# Mutating a nanobody against UPF0248 protein DRO40_01390

The target is UPF0248 protein DRO40_01390 from Thermoprotei, possibly a single domain of it. The binder is a nanobody (VHH).

Target sequence: MGRRRGDIEKWLRKIMWGSDKSKYIVYIRHRSLEGVEDLKPIYGEEIDDIRHGYIITGGEYIPFHRVIEIRDKNGNIVYKRKKLL

Starting design: EVQLVESGGGLVRAGGSLRLSCAASLRTSGIRIESMGWFRQDPGKEREFVAAIYWSGGSTSYPDSVKGRFTISKDNARNAVYLQMNNLKPEDTAVYYCAVLALVRADLSLDYYWGQGTQVTVSS

Folding the sequences together gives this model.
Amino acid sequence: MGRRRGDIEKWLRKIMWGSDKSKYIVYIRHRSLEGVEDLKPIYGEEIDDIRHGYIITGGEYIPFHRVIEIRDKNGNIVYKRKKLL
Amino acid sequence: EVQLVESGGGLVRAGGSLRLSCAASLRTSGIRIESMGWFRQDPGKEREFVAAIYWSGGSTSYPDSVKGRFTISKDNARNAVYLQMNNLKPEDTAVYYCAVLALVRADLSLDYYWGQGTQVTVSS
Repeated sequence: MGRRRGDIEKWLRKIMWGSDKSKYIVYIRHRSLEGVEDLKPIYGEEIDDIRHGYIITGGEYIPFHRVIEIRDKNGNIVYKRKKLL
Repeated sequence: EVQLVESGGGLVRAGGSLRLSCAASLRTSGIRIESMGWFRQDPGKEREFVAAIYWSGGSTSYPDSVKGRFTISKDNARNAVYLQMNNLKPEDTAVYYCAVLALVRADLSLDYYWGQGTQVTVSS
């Protein structure tokens, strides 16, 4: 079933076409220059488009599977990737 | 882990002002501050969000109940945040908790760390 992939796409579309995308922060998996795994914030107002499984921000294409968590700016978790580890 | 030291609470008459301060000490190198802020709690109720400031870019957030009256600011060099509370009302009486949303790199989780709380009492 593809319903779990639909959850992240549903939330990203809500952010893009909802009331105010500036209310949300998308955290993606990111590797620092030192090679350390990290989470990079993408603020909702920085998202230009959502297309074909990608977030487009500042000319960069970020695949949905890199999204770990989405929070509103009050700190509430609105989406969290399930870890089967 | 993160340790938080809060100060600035007290008793004030309605219409008055207080400034809360909170400093974070990062005890390990695997933790990065994402945001800092304030929550408050009335007896018998859940903690209520009051204010947050994000470490990258300085974006702020407030609920309608405090907008225009409370201002959060930060000092990155000190890992500190401040809450200026103006035009205080009796319903602002609560224990105020400093909160840090921090990344724990070992498992890539964002977790809250909390202070011990400081009492704010607003008398009419």

The site consists mainly of target strands bearing I25, Y27, R29, E37, D38, L39, Y43 and R71, flanked by helical K23 and the K73–G75 loop. Numbering runs sequentially along each chain, without an antibody scheme.

All structures and changes in binding described here are predictions, not measurements. Each design mutates the current lead, initially the starting design, and is compared with it.

## Y112E

Is the Y112E variant a poorer binder than the current lead?

Prediction: Yes, a poorer binder. In CDR3, Y112 only grazes target R71, N74 and G75, and the variant has no reliable pose. Glutamate might seem to suit R71, but the ring may matter more than its faint contacts suggest.

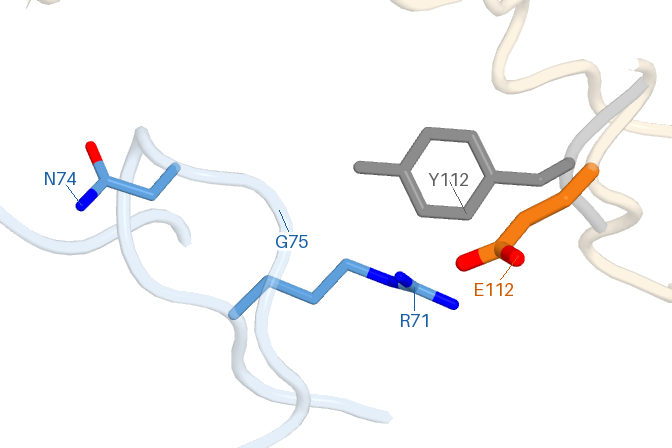
Y112E overlaid on the earlier pose near target R71, N74 and G75, with the old side chain gray, the new orange and target residues blue. Throughout, dashed lines are the polar contacts of just the one model drawn; the description keeps to bonds found in a majority of the models.

## E34S/L108F

Would you expect E34S/L108F to destabilise the complex?

Prediction: Yes, it is likely destabilised. CDR1's E34 hydrogen-bonds to target Y27, while CDR3's L108 rests against target R29, E37, D38 and L39. The variant cannot be placed confidently. Serine may be too short or phenylalanine too bulky.

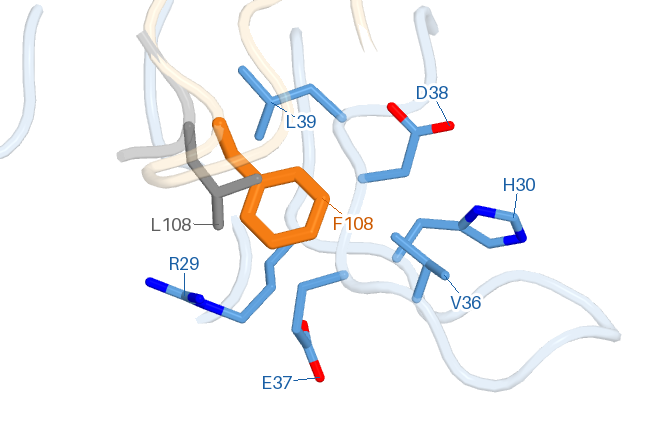
L108F overlaid on the earlier pose near target R29 and E37–L39.

## E34N/G57S

Is binding worse or better with E34N/G57S?

Prediction: Worse, with an uncertain pose. Asparagine removes the charge and some reach from E34, the partner of target Y27. G57 in CDR2 has no steady contact to lose, but serine could alter the loop, so either mutation may contribute.

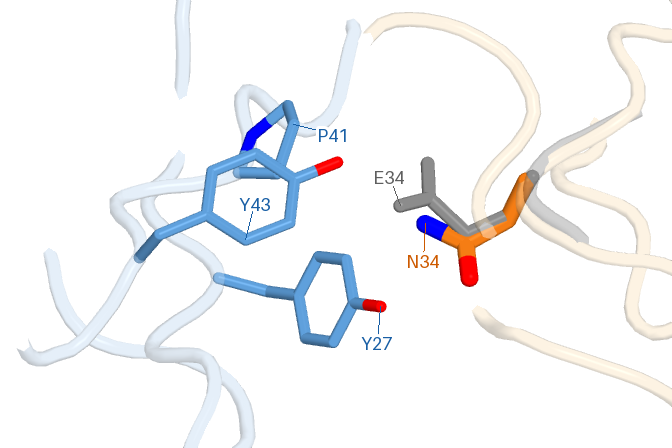
E34N overlaid on the earlier pose near target Y27, P41 and Y43.

## S61W

Claim: the S61W variant is a better binder than the current lead. Agree or disagree?

Prediction: Agree, it binds better. CDR2's S61 touches target K73 and hydrogen-bonds to N74. Tryptophan keeps both interactions and adds packing with target K23 and N74. Its broad ring probably suits the lysines' hydrocarbon stems. S61W joins the current lead.

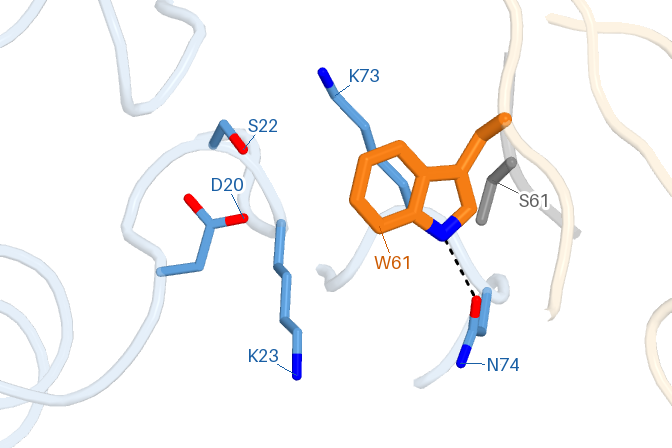
S61W beside target K23, K73 and N74.

## L101K/Y112K

What happens to binding when the nanobody carries L101K/Y112K?

Prediction: It probably deteriorates sharply. In CDR3, L101 lies against target R71, and Y112 brushes R71 and G75. No dependable pose emerges. Lysines near an arginine could be repelled, though their separate effects are unknown.

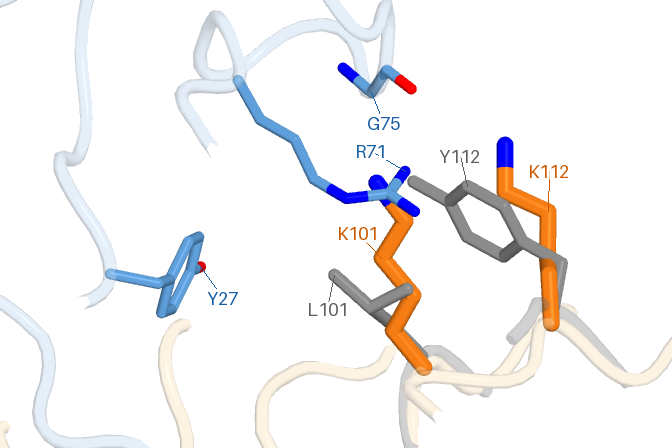
L101K/Y112K overlaid on the earlier pose near target Y27, R71 and G75.

## R105L

Is the R105L variant a poorer binder than the current lead?

Prediction: Yes, a much poorer one. CDR3's R105 forms a salt bridge with target D38, which leucine cannot do. With the variant's pose unresolved, that loss is only one possible cause; leucine itself may suit the loop poorly.

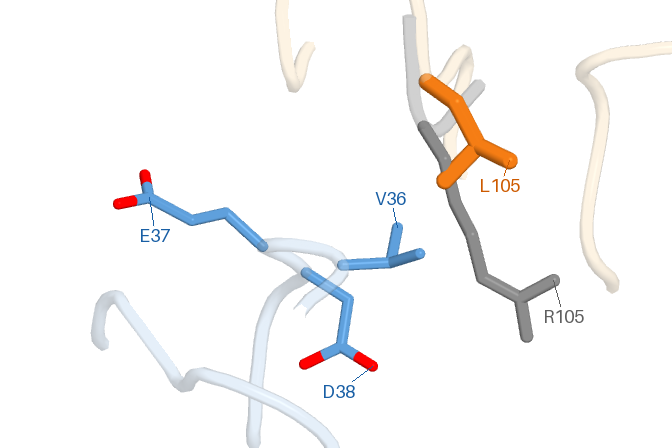
R105L beside target V36, E37 and D38.

## Y54M/L110W

Would you expect Y54M/L110W to destabilise the complex?

Prediction: Yes, probably severely. CDR2's Y54 packs against target I25, Y43 and K73 and hydrogen-bonds to the K73 backbone. CDR3's L110 nestles among target Y27, L39 and R71, with a backbone hydrogen bond to R71. The variant has no trustworthy pose. Methionine lacks the ring and hydroxyl, and tryptophan may crowd its neighbours.

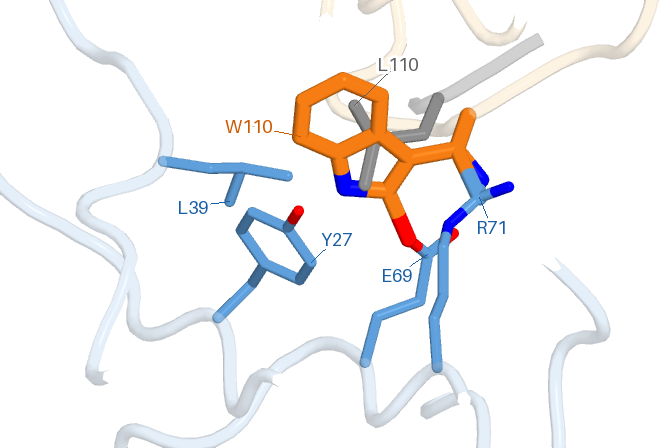
L110W beside target Y27, L39, E69 and R71.

## L101E/L108I

Is binding worse or better with L101E/L108I?

Prediction: Far worse, without a convincing pose. Glutamate puts charge where L101 packs against target R71, and isoleucine branches closer to the backbone where L108 meets target R29 and E37–L39. Neither can be blamed alone, but opposite charge near R71 evidently guarantees nothing.

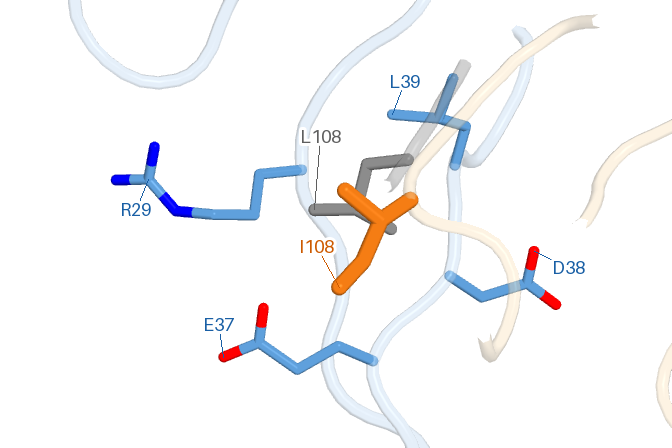
L108I overlaid on the earlier pose near target R29 and E37–L39.

## W61G

Claim: the W61G variant is a better binder than the current lead. Agree or disagree?

Prediction: Disagree; it binds worse. Glycine loses target K23 and the hydrogen bond to N74, only skimming K73 and N74. Binder L110 also loses its backbone bond to R71. New hydrogen bonds from binder E34 and S59, to target Y43 and K73 respectively, apparently cannot replace the ring.

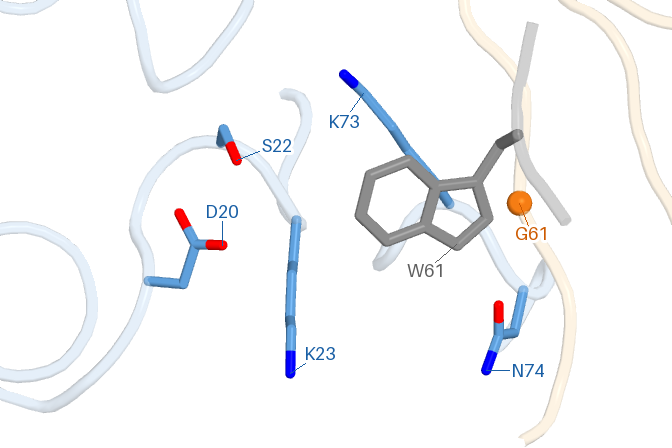
W61G beside target K23, K73 and N74.

## L103F

What happens to binding when the nanobody carries L103F?

Prediction: It probably deteriorates greatly. CDR3's L103 sits against target D38 and L39, and the variant finds no reliable placement. Phenylalanine is also hydrophobic, so its larger, rigid ring is the likely difficulty.

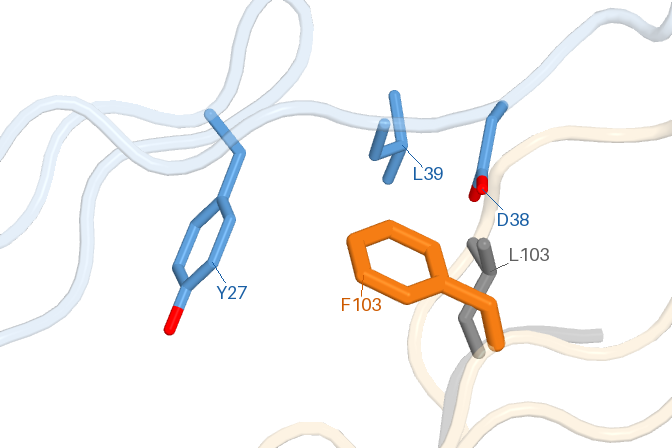
L103F overlaid on the earlier pose near target Y27, D38 and L39.

## L108R

Is the L108R variant a poorer binder than the current lead?

Prediction: Yes, far poorer, and its pose is uncertain. Target E37 and D38 might attract arginine, but L108 also touches R29 and hydrophobic L39. Together with the earlier paired mutations here, this suggests that leucine's particular shape matters.

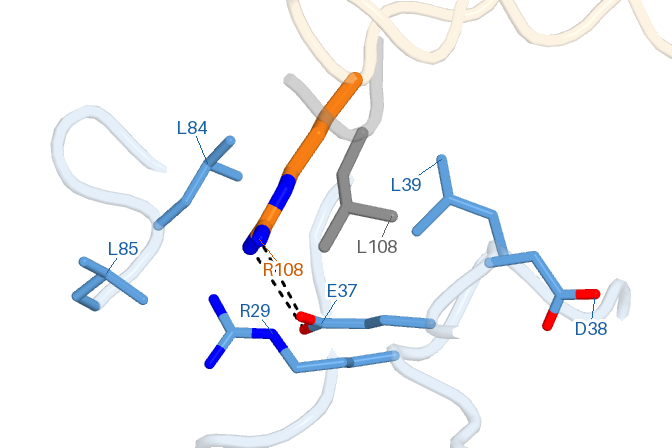
L108R beside target R29, E37–L39, L84 and L85.

## Y54N

Would you expect Y54N to destabilise the complex?

Prediction: Yes, it is likely much less stable, with no dependable pose. Asparagine can hydrogen-bond, but probably cannot both cover target I25 and Y43 and reach the K73 backbone as tyrosine does.

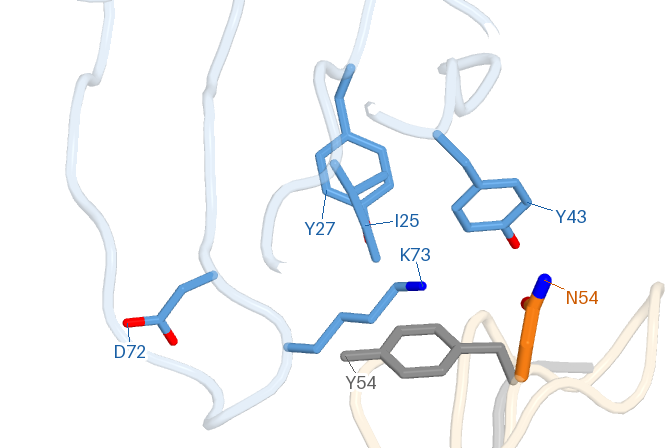
Y54N overlaid on the earlier pose near target I25, Y43 and K73.

## L103V/D107E

Is binding worse or better with L103V/D107E?

Prediction: Better. Valine at 103 keeps target L39 but gives up D38. Also in CDR3, D107 has no steady contact, whereas the longer E107 forms a salt bridge and a backbone hydrogen bond with target K83. Extra reach, reduced bulk or both may help. The current lead takes both mutations, alongside S61W.

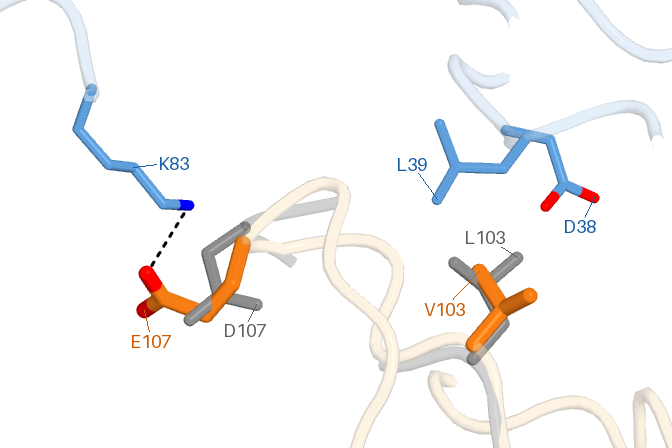
L103V/D107E beside target D38, L39 and K83.

## E34D

Claim: the E34D variant is a better binder than the current lead. Agree or disagree?

Prediction: Disagree; it binds worse. Aspartate retains the packing and hydrogen bond with target Y27 but loses E34's contact with P41. Binder L110's backbone bond to R71 also disappears. Since the charge is unchanged, glutamate's length probably matters.

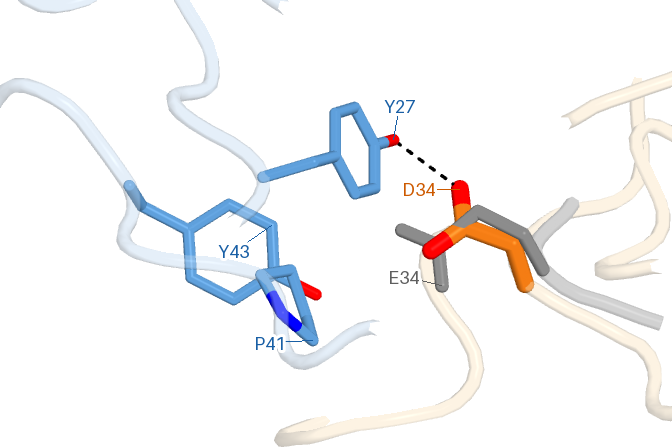
E34D beside target Y27, P41 and Y43.

## R32K

What happens to binding when the nanobody carries R32K?

Prediction: It probably stays level. At this CDR1 position, lysine reproduces arginine's salt bridge with target D38 and hydrogen bond to the L39 backbone. Either long, positive side chain seems adequate. The current lead keeps R32.

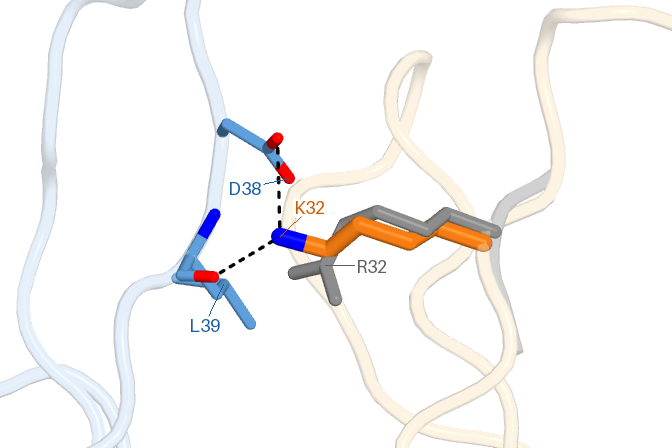
R32K beside target D38 and L39.

## R105P

Is the R105P variant a poorer binder than the current lead?

Prediction: No, about equivalent. Proline still touches target D38 but loses the salt bridge. Binder L108 also loses packing with E37 and D38, and L110 with R71. These contacts do not explain the tie. The bridge appears dispensable here, so its loss alone may not account for R105L, tested in an earlier lead. Proline's rigidity could compensate. R105 stays.

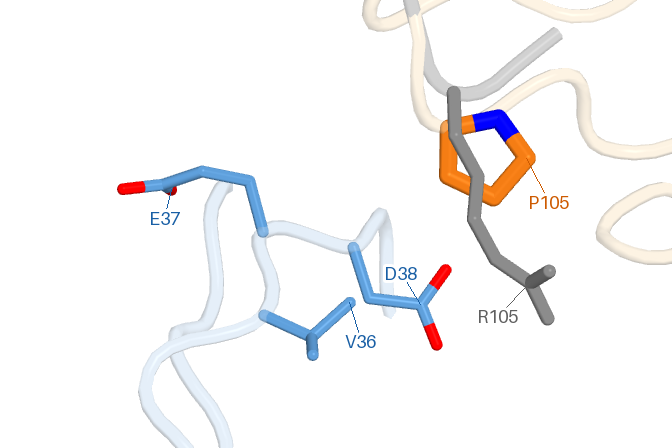
R105P beside target V36, E37 and D38.

## L110K

Would you expect L110K to destabilise the complex?

Prediction: Yes, likely by a large margin. L110 packs against target Y27, E69 and R71, and the variant cannot be positioned reliably. Although lysine could pair with E69, burying its charge beside R71 is probably costly, and it lacks leucine's compact shape.

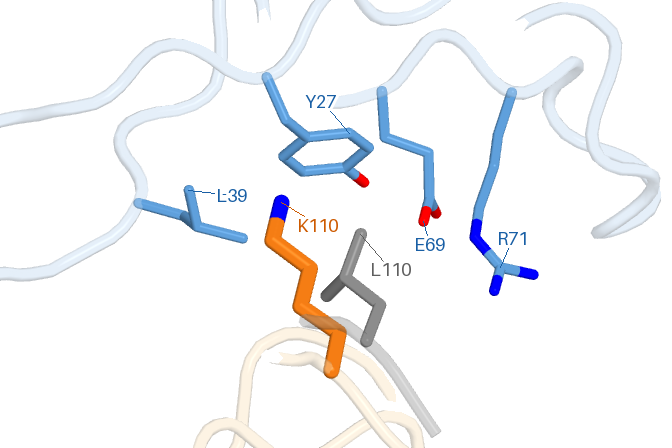
L110K overlaid on the earlier pose near target Y27, L39, E69 and R71.

## G57A

Is binding worse or better with G57A?

Prediction: Better. Glycine has no steady target contact, while alanine's methyl group meets the target's Y43. It plausibly fills a small gap and may also stiffen CDR2. G57A is carried forward.

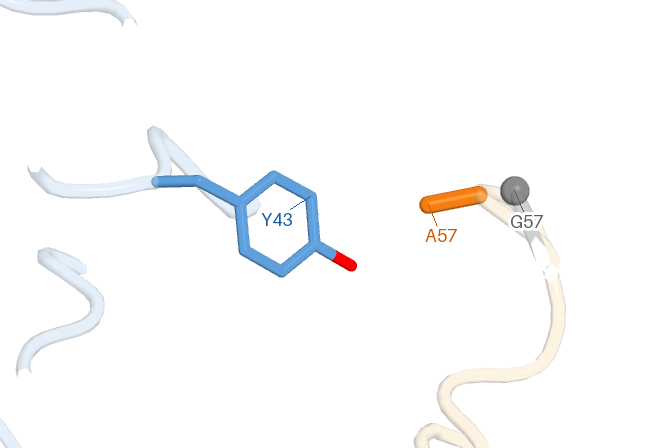
G57A beside target Y43.

## The final design

The best design overall carries G57A/S61W/L103V/D107E and is predicted to bind far better than the starting design, with a moderately confident interface.

Final sequence: EVQLVESGGGLVRAGGSLRLSCAASLRTSGIRIESMGWFRQDPGKEREFVAAIYWSAGSTWYPDSVKGRFTISKDNARNAVYLQMNNLKPEDTAVYYCAVLAVVRAELSLDYYWGQGTQVTVSS

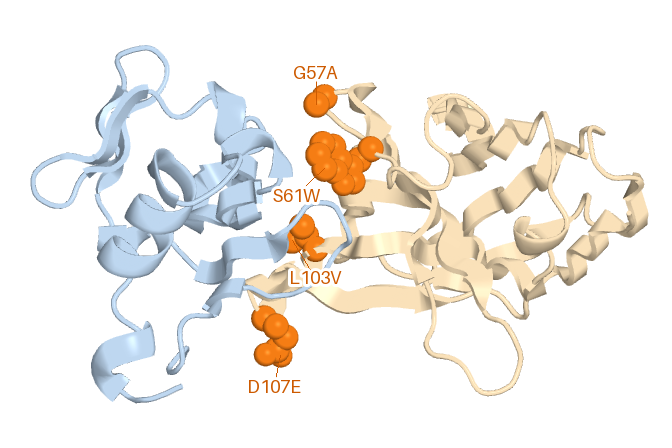
The final complex, with the target pale blue, the binder pale orange and side chains that differ from the start as orange spheres.

## What this target wants from a binder

The predictions favor closely fitting hydrophobic side chains in CDR3: leucine at 108 against target R29 and E37–L39, leucine at 110 among Y27, L39, E69 and R71, and a modest residue such as valine at 103 beside L39. L101 and Y112 look worth keeping, although L101 is mutated only in pairs.

In CDR2, they favor tyrosine at 54 across target I25, Y43 and K73, alanine at 57 against Y43, and tryptophan at 61 against K23, K73 and N74. In CDR1, position 34 suits glutamate, which reaches target Y27 and P41, and position 32 suits arginine or lysine facing D38.

Position 105 accepts arginine or proline. E107 is favored only together with V103, and its link to target K83 is not among the final model's contacts.

The predictions argue against shortening binder residues 34, 54 or 61, placing phenylalanine at 103 or leucine at 105, and putting charge at 108, 110 or 112 merely because an opposite charge lies nearby on the target.